# Editing an antibody Fv against 4-oxalocrotonate tautomerase

The target, bacterial 4-oxalocrotonate tautomerase: MPFVNIRIVKEVIAADPAGKKADIAKKVTAAIMDATGLSNDDVWVVFEEVNARDWYVGGTDVETLRKG

The starting Fv, numbered sequentially along each chain: VH: DVQLKQSGSSLVQPSQSLSVTCTVSGFSLTDYSVHWVRQSPGKGLEWLGVIFAGGRLLYNAAFISRLSITKDNSKSQVFFKMNSLQARDTAIYYCARESIDSFFFIRIDYWGQGTSVTVSS VL: DIQVTQTPSSLSASLGGKVTITCKTSQDIENYVAWYQHKPGKGPRLLIHYTDFLEPGIPSRFSGSGSGRDYSFSISNLEPEDIATYYCLQYHDGYTFGGGTKLEIK

Folding the sequences together gives this model.
């Protein structure tokens, strides 16, 4: 049974967190169903929201990169 | 090079519908979301709704019963329709682009020129 | 729905002076606030996003601060081109503009 873990910087889903997560989960589930023939209940999607200061790129956190 | 160009101003009688077309250039509607916002004399700026890049809609609850946003990605056009206009709907209506940059900032950054709508009595 | 209370509704200030505008929200918005300038005959202009990040090309005399439910926007060294109406926008849950602050410079 596929398990999809999605880590996402909080700001990406700002303004509509619940709606954006629901839309993503629906589309990811549909894509796996279409490709594999698995049923809707076989696909699990879990979101982990991450603060920009906890997301590092090349040793520098995104909050620092934003400030330039 | 990013532009949002709106259809022209209109004079609307009470209970009629408003339609505004926003034609975009310099970006693809498959990549960017478009918002609608109005500025009225008594209330200032008021957010009306958004059509996301993927086609999902979110409306202001106060307007959901009479508001319809659609788009044609291939024509680079977003269509705004609002029904049952009254005098209080006299405002300047704007379309605006939302973007997410490489550092995950969400911004409503580019705005159309505005469409002035007057609802006469 | 998140309520946004912007104060004051109008300001009059001298050239070279400093003004501060505040927005208070009905719940914690985790710094998801933007500030816009709106002049007659033009579309709104984004000045600041995510509390205190200046947009490219916006002078450093514009600034923002705040956290939780309380946010502020300031303009220092006021210039004639700053005559406008200023709005905050919360975008934590839904999109809500403040009521606006009309700035006049005498």
């Amino acid at each position: 049974m596929p398990f999809v873990n999605i880590r996402i910087v909080k700001e990406v889903i700002a303004a509509d967190p619940a709606g954006k997560k629901a839309d993503i989960a629906k589309k990811v589930t549909a894509a796996i169903m279409d490709a594999t023939g698995l049923s809707n209940d076989d696909v699990w999607v879990v979101f982990e929201e991450v603060n920009a200061r906890d997301w590092y790129v090349g040793g520098t956190d995104v909050e620092t990169l934003r400030k330039g | 090079d990013v532009q949002l160009k709106q259809s022209g101003s209109s004079l609307v009688q009470p209970s009629q519908s408003l339609s505004v077309t926003c034609t975009v250039s310099g970006f693809s509607l498959t990549d960017y979301s478009v918002h609608w916002v109005r500025q009225s004399p008594g209330k200032g700026l008021e957010w009306l709704g958004v059509i996301f890049a993927g086609g999902r809609l979110l409306y202001n609850a106060a307007f959901i019963s009479r508001l319809s946003i659609t788009k044609d990605n291939s024509k680079s056009q977003v269509f705004f329709k609002m029904n049952s206009l009254q005098a209080r709907d006299t405002a300047i209506y704007y379309c605006a682009r939302e973007s997410i940059d490489s550092f995950f900032f969400i911004r409503i950054d580019y705005w159309g020129q505005g469409t002035s709508v007057t609802v006469s009595s | 729905d998140i309520q946004v209370t912007q104060t004051p509704s109008s300001l009059s200030a001298s050239l070279g002076g400093k003004v501060t505008i505040t927005c208070k929200t009905s719940q914690d918005i985790e710094n998801y606030v933007a500030w816009y300038q709106h002049k007659p005959g033009k579309g709104p202009r984004l000045l600041i996003h995510y509390t205190d990040f200046l947009e490219p090309g916006i002078p450093s005399r514009f600034s923002g601060s705040g956290s939780g439910r309380d946010y502020s926007f300031s303009i220092s060294n006021l210039e004639p081109e700053d005559i406008a109406t200023y709005y905050c926008l919360q975008y934590h849950d839904g999109y809500t503009f403040g009521g606006g602050t009309k700035l006049e410079i005498k």

Every structure and outcome here was computed, with no laboratory measurement behind it.

## Trial 1

The heavy-chain L58Y (CDR-H2) and E98R (CDR-H3) variant was dropped, with weaker predicted binding. Leu58 had rested against the target's Asp16, while Glu98 had no consistent partner. No reliable pose emerged, so the cause was unclear: either the added bulk or the charge reversal could have been responsible.

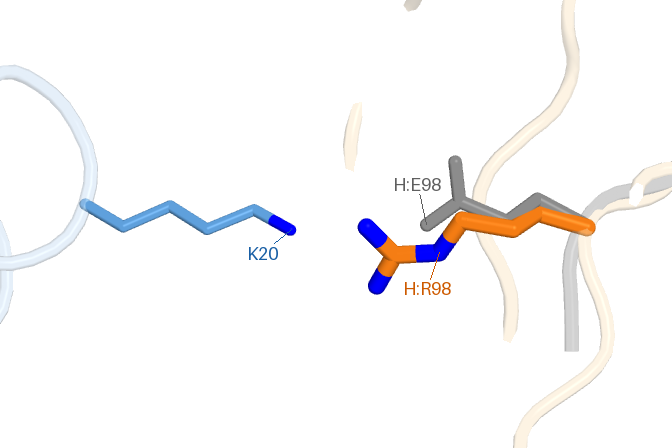
Heavy-chain E98R and the target's Lys20, with the variant laid onto the earlier pose; close-ups show old side chains in gray, new ones in orange and target residues in blue. The close-ups each come from a single predicted structure, whose polar contacts are dashed; the text follows the consensus of the predictions, so the two can differ.

## Trial 2

Heavy-chain F103Q (CDR-H3) with light-chain Y91F (CDR-L3) showed essentially unchanged predicted binding and was not kept. Like the phenylalanine, Gln103 lay against the target's Leu65 and Arg66, and its amide added hydrogen bonds to their backbone. Phe91 preserved the contacts with the target's Ala14 and Ala15, but light-chain Tyr32 lost its hydrogen bond to the target's Glu11 backbone. Gains and losses may have cancelled.

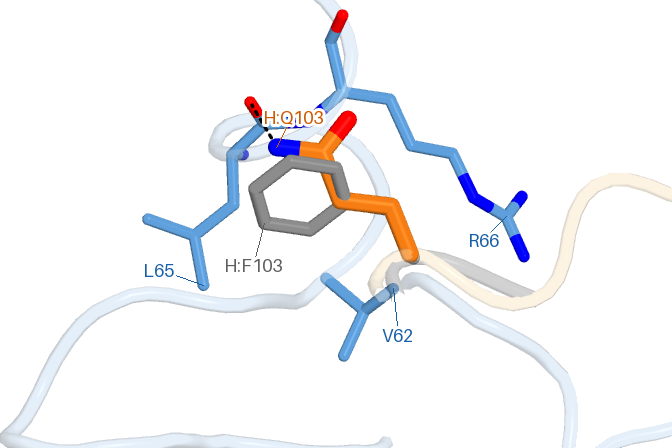
Heavy-chain F103Q with the target's Val62, Leu65 and Arg66.

## Trial 3

The light-chain H92Y form (CDR-L3) was predicted to grip the target about as tightly, so the baseline stayed. Both histidine and tyrosine made a backbone-to-backbone hydrogen bond with the target's Ala15. That bond does not involve the side chain, which probably explains the indifference.

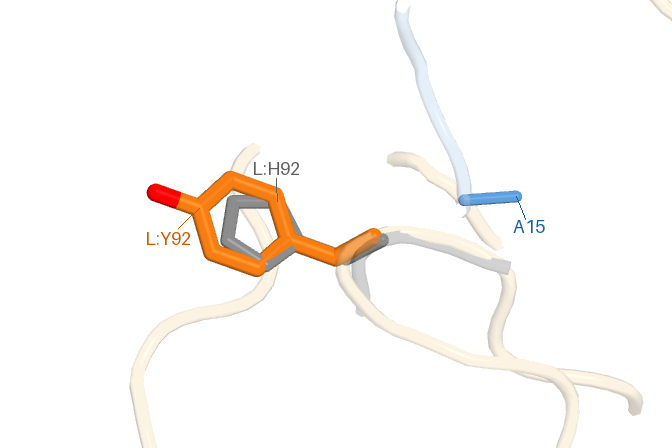
Light-chain H92Y with the target's Ala15.

## Trial 4

The heavy-chain S102R and F103W variant, both edits in CDR-H3, was a keeper: its predicted binding improved, and it became the baseline. Neither serine nor arginine at 102 engaged the target consistently. Trp103 retained the packing on the target's Leu65 and Arg66 and the backbone hydrogen bond to Arg66, and also reached Val62. The larger ring plausibly covered more of this helix, although the two edits were not separated.

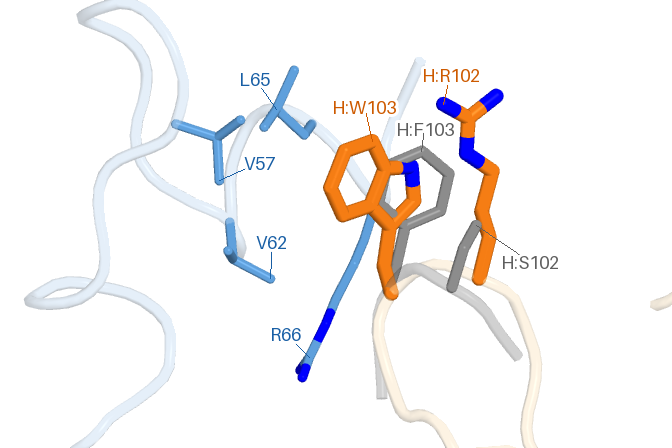
Heavy-chain F103W and S102R with the target's Val57, Val62, Leu65 and Arg66.

## Trial 5

Heavy-chain F52K (CDR-H2) with F105E (CDR-H3) showed far poorer predicted binding and was discarded. Phe52 had leaned on the target's Lys20, and Phe105 on its Glu11 and Arg66. The variant could not be placed with confidence. Each edit replaced a greasy ring with a charge matching a former neighbour's, so repulsion and lost packing were both reasonable suspects.

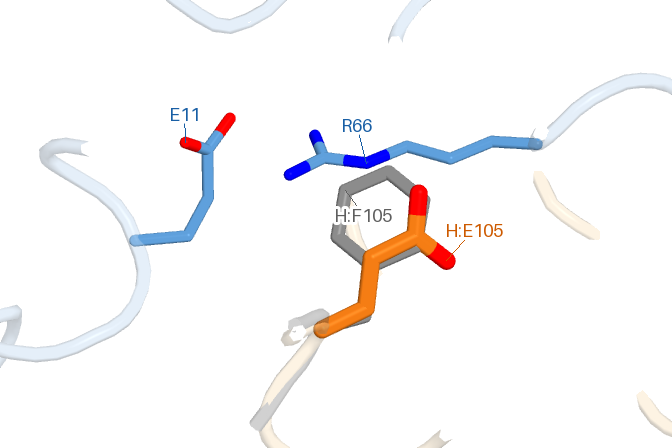
Heavy-chain F105E with the target's Glu11 and Arg66, the variant laid onto the earlier pose.

## Trial 6

The heavy-chain R56L form (CDR-H2) was predicted to grip less tightly and was set aside. Arg56 had formed salt bridges with the target's Asp16 and Asp23 while lying along Gly19 and Lys20. Leucine cannot make those bridges, and this design apparently had nothing to replace them, though no dependable pose was available to check.

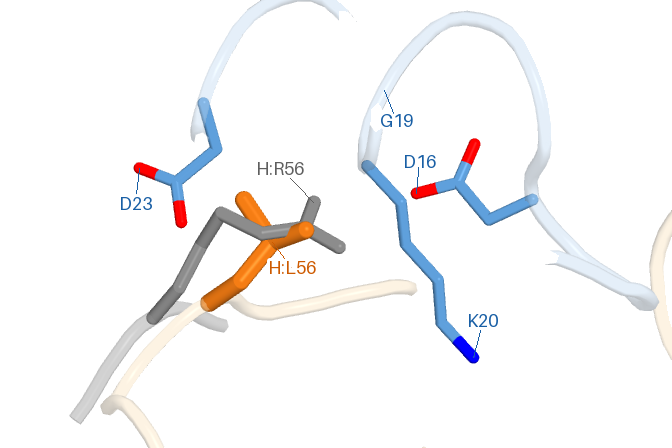
Heavy-chain R56L with the target's Asp16, Gly19, Lys20 and Asp23.

## Trial 7

Heavy-chain F52Y (CDR-H2) brought no gain and no loss in predicted binding, and was not adopted. Tyrosine sat against the target's Lys20 as phenylalanine had. Either ring can cover a lysine's hydrocarbon stem, and the extra hydroxyl found no partner on the target.

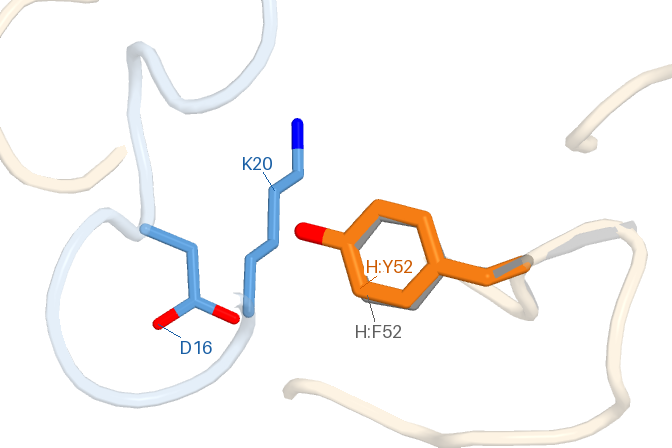
Heavy-chain F52Y with the target's Asp16 and Lys20.

## Trial 8

The light-chain Y91T variant (CDR-L3) showed poorer predicted binding and was rejected. Its backbone hydrogen bond with the target's Ala15 survived, but heavy-chain Trp103 lost its own to the target's Arg66. The effect therefore looked indirect, as though a large ring at 91 helped to position CDR-H3.

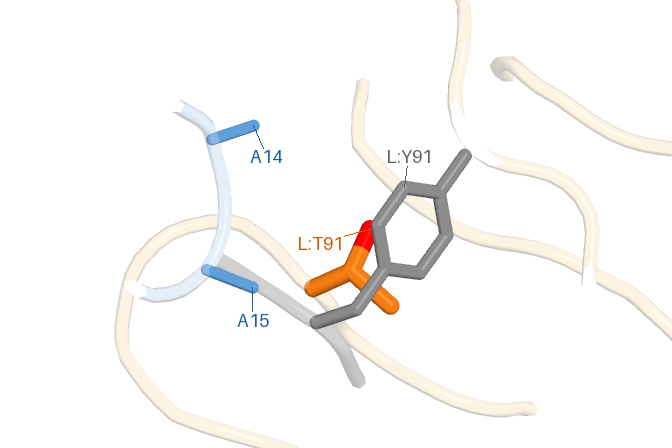
Light-chain Y91T with the target's Ala14 and Ala15.

## Trial 9

The heavy-chain F105L form (CDR-H3) was predicted to grip more tightly and became the baseline. Leucine packed against the same target residues, Glu11 and Arg66. Nearby, heavy-chain Ile106 picked up the target's Ala14, and light-chain Tyr50 gained a hydrogen bond to Glu11. A smaller hydrophobic side chain may have fitted more comfortably against these long, charged residues.

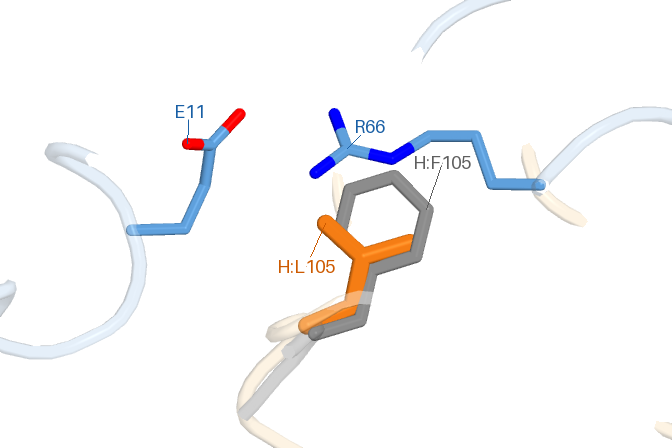
Heavy-chain F105L with the target's Glu11 and Arg66.

## Trial 10

Heavy-chain F104G (CDR-H3) with light-chain D93S (CDR-L3) was dropped for weaker predicted binding. Phe104 had covered the target's Val9, Val12 and Val62, whereas glycine only grazed Glu11 and Val12. Heavy-chain Trp103 also lost its hydrogen bond to the target's Arg66, which light-chain Tyr50 now engaged. Position 93 merely brushed the target's Ala15 either way, so uncovering the valines was the likelier cause.

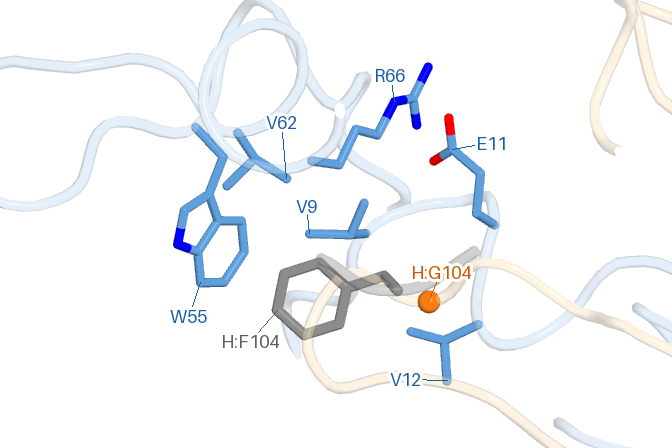
Heavy-chain F104G with the target's Val9, Glu11, Val12, Trp55, Val62 and Arg66.

## Trial 11

Heavy-chain F52Y, made on the newer baseline, showed much the same predicted binding and was not kept. The ring still lay on the target's Lys20, and this time the hydroxyl reached Asp16. Such a hydrogen bond may only repay the cost of displacing water from both partners.

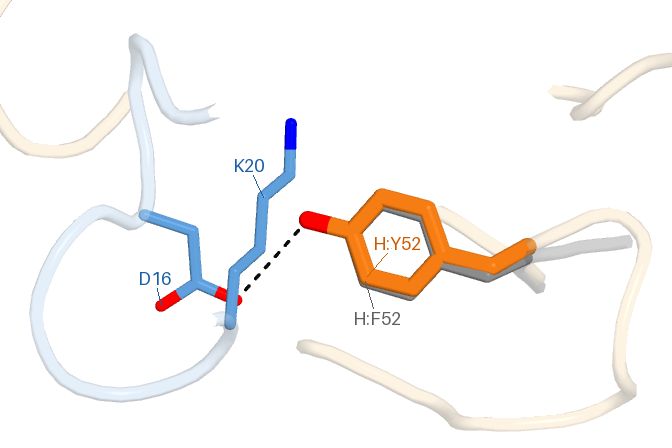
Heavy-chain F52Y with the target's Asp16 and Lys20.

## Trial 12

The form carrying heavy-chain W103F and light-chain F53K (CDR-L2) was predicted to grip less tightly, and the baseline stood. Phe103 kept all of the tryptophan's target partners, even Val62. Lys53 traded the ring's packing on the target's Arg66 and Lys67 for a salt bridge with Glu63. That could be a poor exchange beside two positive charges, but the smaller ring at 103 might also have contributed.

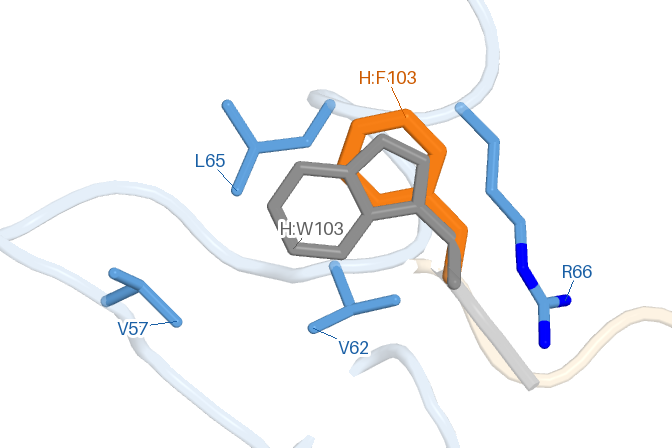
Heavy-chain W103F with the target's Val57, Val62, Leu65 and Arg66.

## Trial 13

Heavy-chain F104W with light-chain Y91W gave neither gain nor loss in predicted binding and was not carried forward. Trp104 covered the target's three valines and extended to Trp55. Light-chain Trp91 kept the backbone bond with the target's Ala15, but both it and heavy-chain Ile106 came away from Ala14. Larger rings seemed to be tolerated, unless opposing effects masked each other.

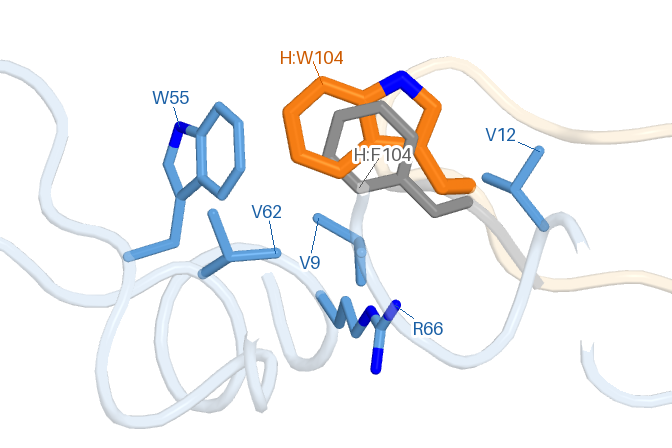
Heavy-chain F104W with the target's Val9, Val12, Trp55, Val62 and Arg66.

## Trial 14

The light-chain Y50L variant (CDR-L2) showed about the same predicted binding, leaving the baseline in place. Tyr50 had packed on and hydrogen-bonded to the target's Glu11, while leucine only skimmed Glu11 and Arg66. Heavy-chain Ile106 shifted from the target's Ala14 to Val12. Both contacts gained in trial 9 thus looked dispensable, making them a doubtful explanation for that improvement.

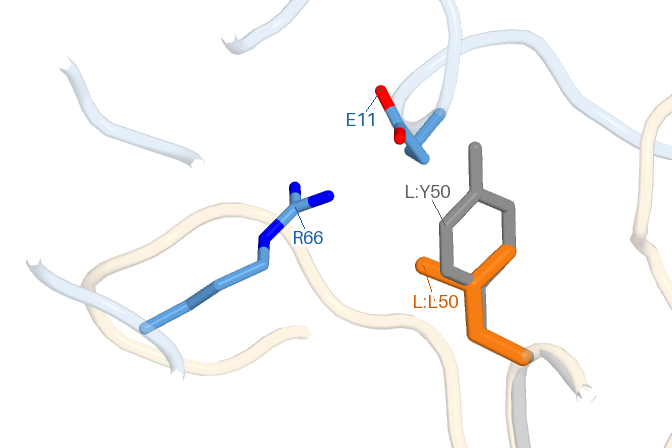
Light-chain Y50L with the target's Glu11 and Arg66.

## Trial 15

The form with heavy-chain S33D (CDR-H1) and F52Y was predicted to grip more tightly and took over as the baseline. Tyr52 hydrogen-bonded to the target's Asp16 and packed on both Asp16 and Lys20. Position 33 had no lasting target contact before or after. Because F52Y alone had been neutral on this baseline, Asp33 seemed to matter, by itself or with the tyrosine, though the contacts did not show how.

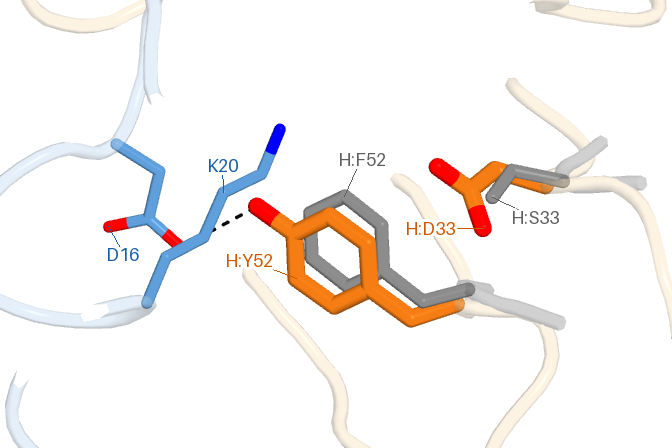
Heavy-chain F52Y and S33D with the target's Asp16 and Lys20.

## Trial 16

Heavy-chain R56L, tried on this baseline, was a keeper, with far stronger predicted binding. The salt bridges to the target's Asp16 and Asp23 disappeared. Leu56 instead lay along the target helix at Ala22, Asp23 and Lys26, its backbone hydrogen-bonding to Asp23. Heavy-chain Tyr52 also reached Asp23, and heavy-chain Thr30 gained a backbone bond to the target's Lys27.

The gain came despite heavy-chain Asp33 approaching the like-charged Asp23, and despite light-chain Phe53 and His92 losing contacts with the target's Lys67 and Ala15. The same edit had hurt in trial 6, so the intervening edits (heavy-chain F105L, S33D and F52Y) presumably allowed a closer fit that leucine could exploit.

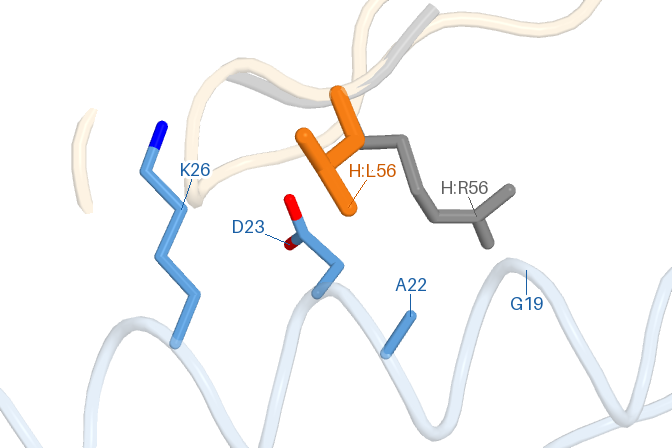
Heavy-chain R56L with the target's Gly19, Ala22, Asp23 and Lys26, the old binder laid onto the new pose.

## Trial 17

Heavy-chain F104N with light-chain D93L showed poorer predicted binding and was discarded. Asn104 still touched the target's Val9 and Val12 and added a backbone bond with Val12, but no longer reached Trp55 or Val62. Heavy-chain Trp103 lost the target's Val62 and its hydrogen bond to Arg66. Position 93 remained peripheral. As with glycine, a small, polar residue at 104 probably left the hydrophobic patch underfilled.

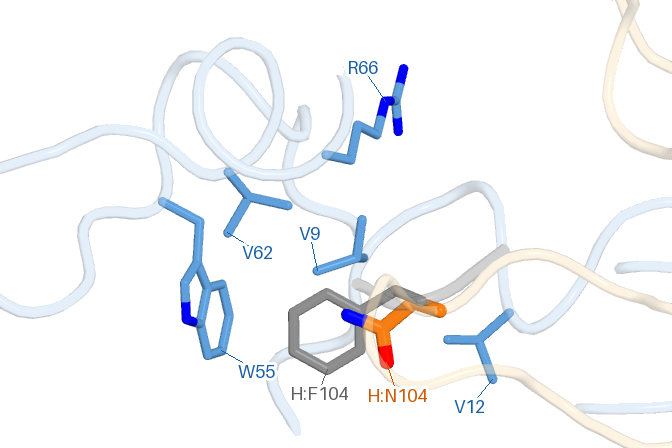
Heavy-chain F104N with the target's Val9, Val12, Trp55, Val62 and Arg66.

## Trial 18

The form with heavy-chain G54W (CDR-H2) and light-chain Y50H was predicted to grip far less tightly and was rejected. Gly54 had made backbone hydrogen bonds to the target's Asp23 and Lys26. Trp54 packed on and bonded to Asp23 and Lys27, but the Lys26 bond vanished, as did heavy-chain Thr30's bond to Lys27 and heavy-chain Tyr52's packing on Asp23. His50 lost the hydrogen bond to the target's Glu11, a loss leucine had tolerated earlier. The likelier cause was therefore the bulky tryptophan disturbing CDR-H2's close fit.

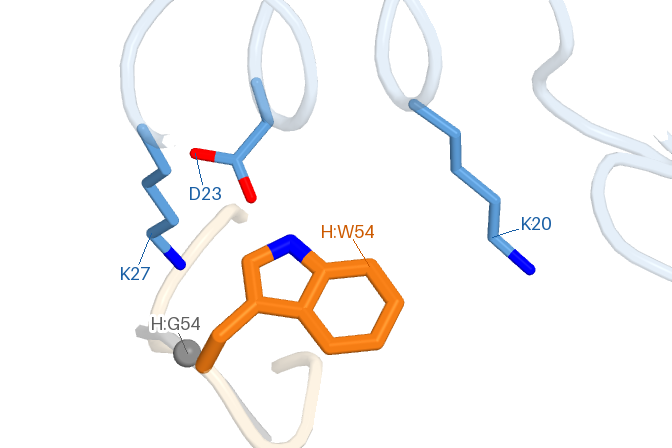
Heavy-chain G54W with the target's Lys20, Asp23 and Lys27, the old binder laid onto the new pose.

## What the predictions favor for this target

The best design came from trial 16, with a confident modelled interface and far better predicted binding than the start. It carried heavy-chain S33D, F52Y, R56L, S102R, F103W and F105L, with the light chain unchanged.

Its sequence: VH: DVQLKQSGSSLVQPSQSLSVTCTVSGFSLTDYDVHWVRQSPGKGLEWLGVIYAGGLLLYNAAFISRLSITKDNSKSQVFFKMNSLQARDTAIYYCARESIDRWFLIRIDYWGQGTSVTVSS VL: DIQVTQTPSSLSASLGGKVTITCKTSQDIENYVAWYQHKPGKGPRLLIHYTDFLEPGIPSRFSGSGSGRDYSFSISNLEPEDIATYYCLQYHDGYTFGGGTKLEIK

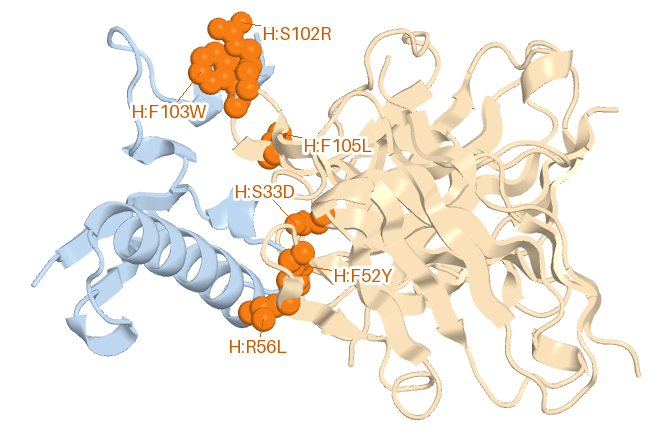
The final complex, with the target pale blue, the binder pale orange and side chains that differ from the start as orange spheres.

The predictions favored a hydrophobic CDR-H3: a large aromatic at heavy-chain 104 over the target's Val9, Val12, Trp55 and Val62, and leucine at 105 against Glu11 and Arg66. Heavy-chain Trp103, kept together with Arg102, covered the target's Val62, Leu65 and Arg66. Every variant noted to lose its backbone bond to Arg66 fared worse.

Along the target's Asp16 to Lys27, they favored a closely fitting heavy chain, with tyrosine at 52 paired with Asp33, glycine at 54 and leucine at 56. That leucine helped only once the other edits were present. Heavy-chain Glu98 ended in a salt bridge with the target's Lys20.

The light chain held the target's Ala15 through backbone bonds from 91 and 94, preferring an aromatic at 91. Its Glu30 paired with the target's Lys10 and its Phe53 lay on Arg66, while positions 50 and 92 each tolerated a substitution.

The changes to avoid, mostly inferred from paired edits, were small residues at heavy-chain 104 or light-chain 91, bulk at heavy-chain 54, and charges replacing hydrophobic side chains beside like-charged target residues.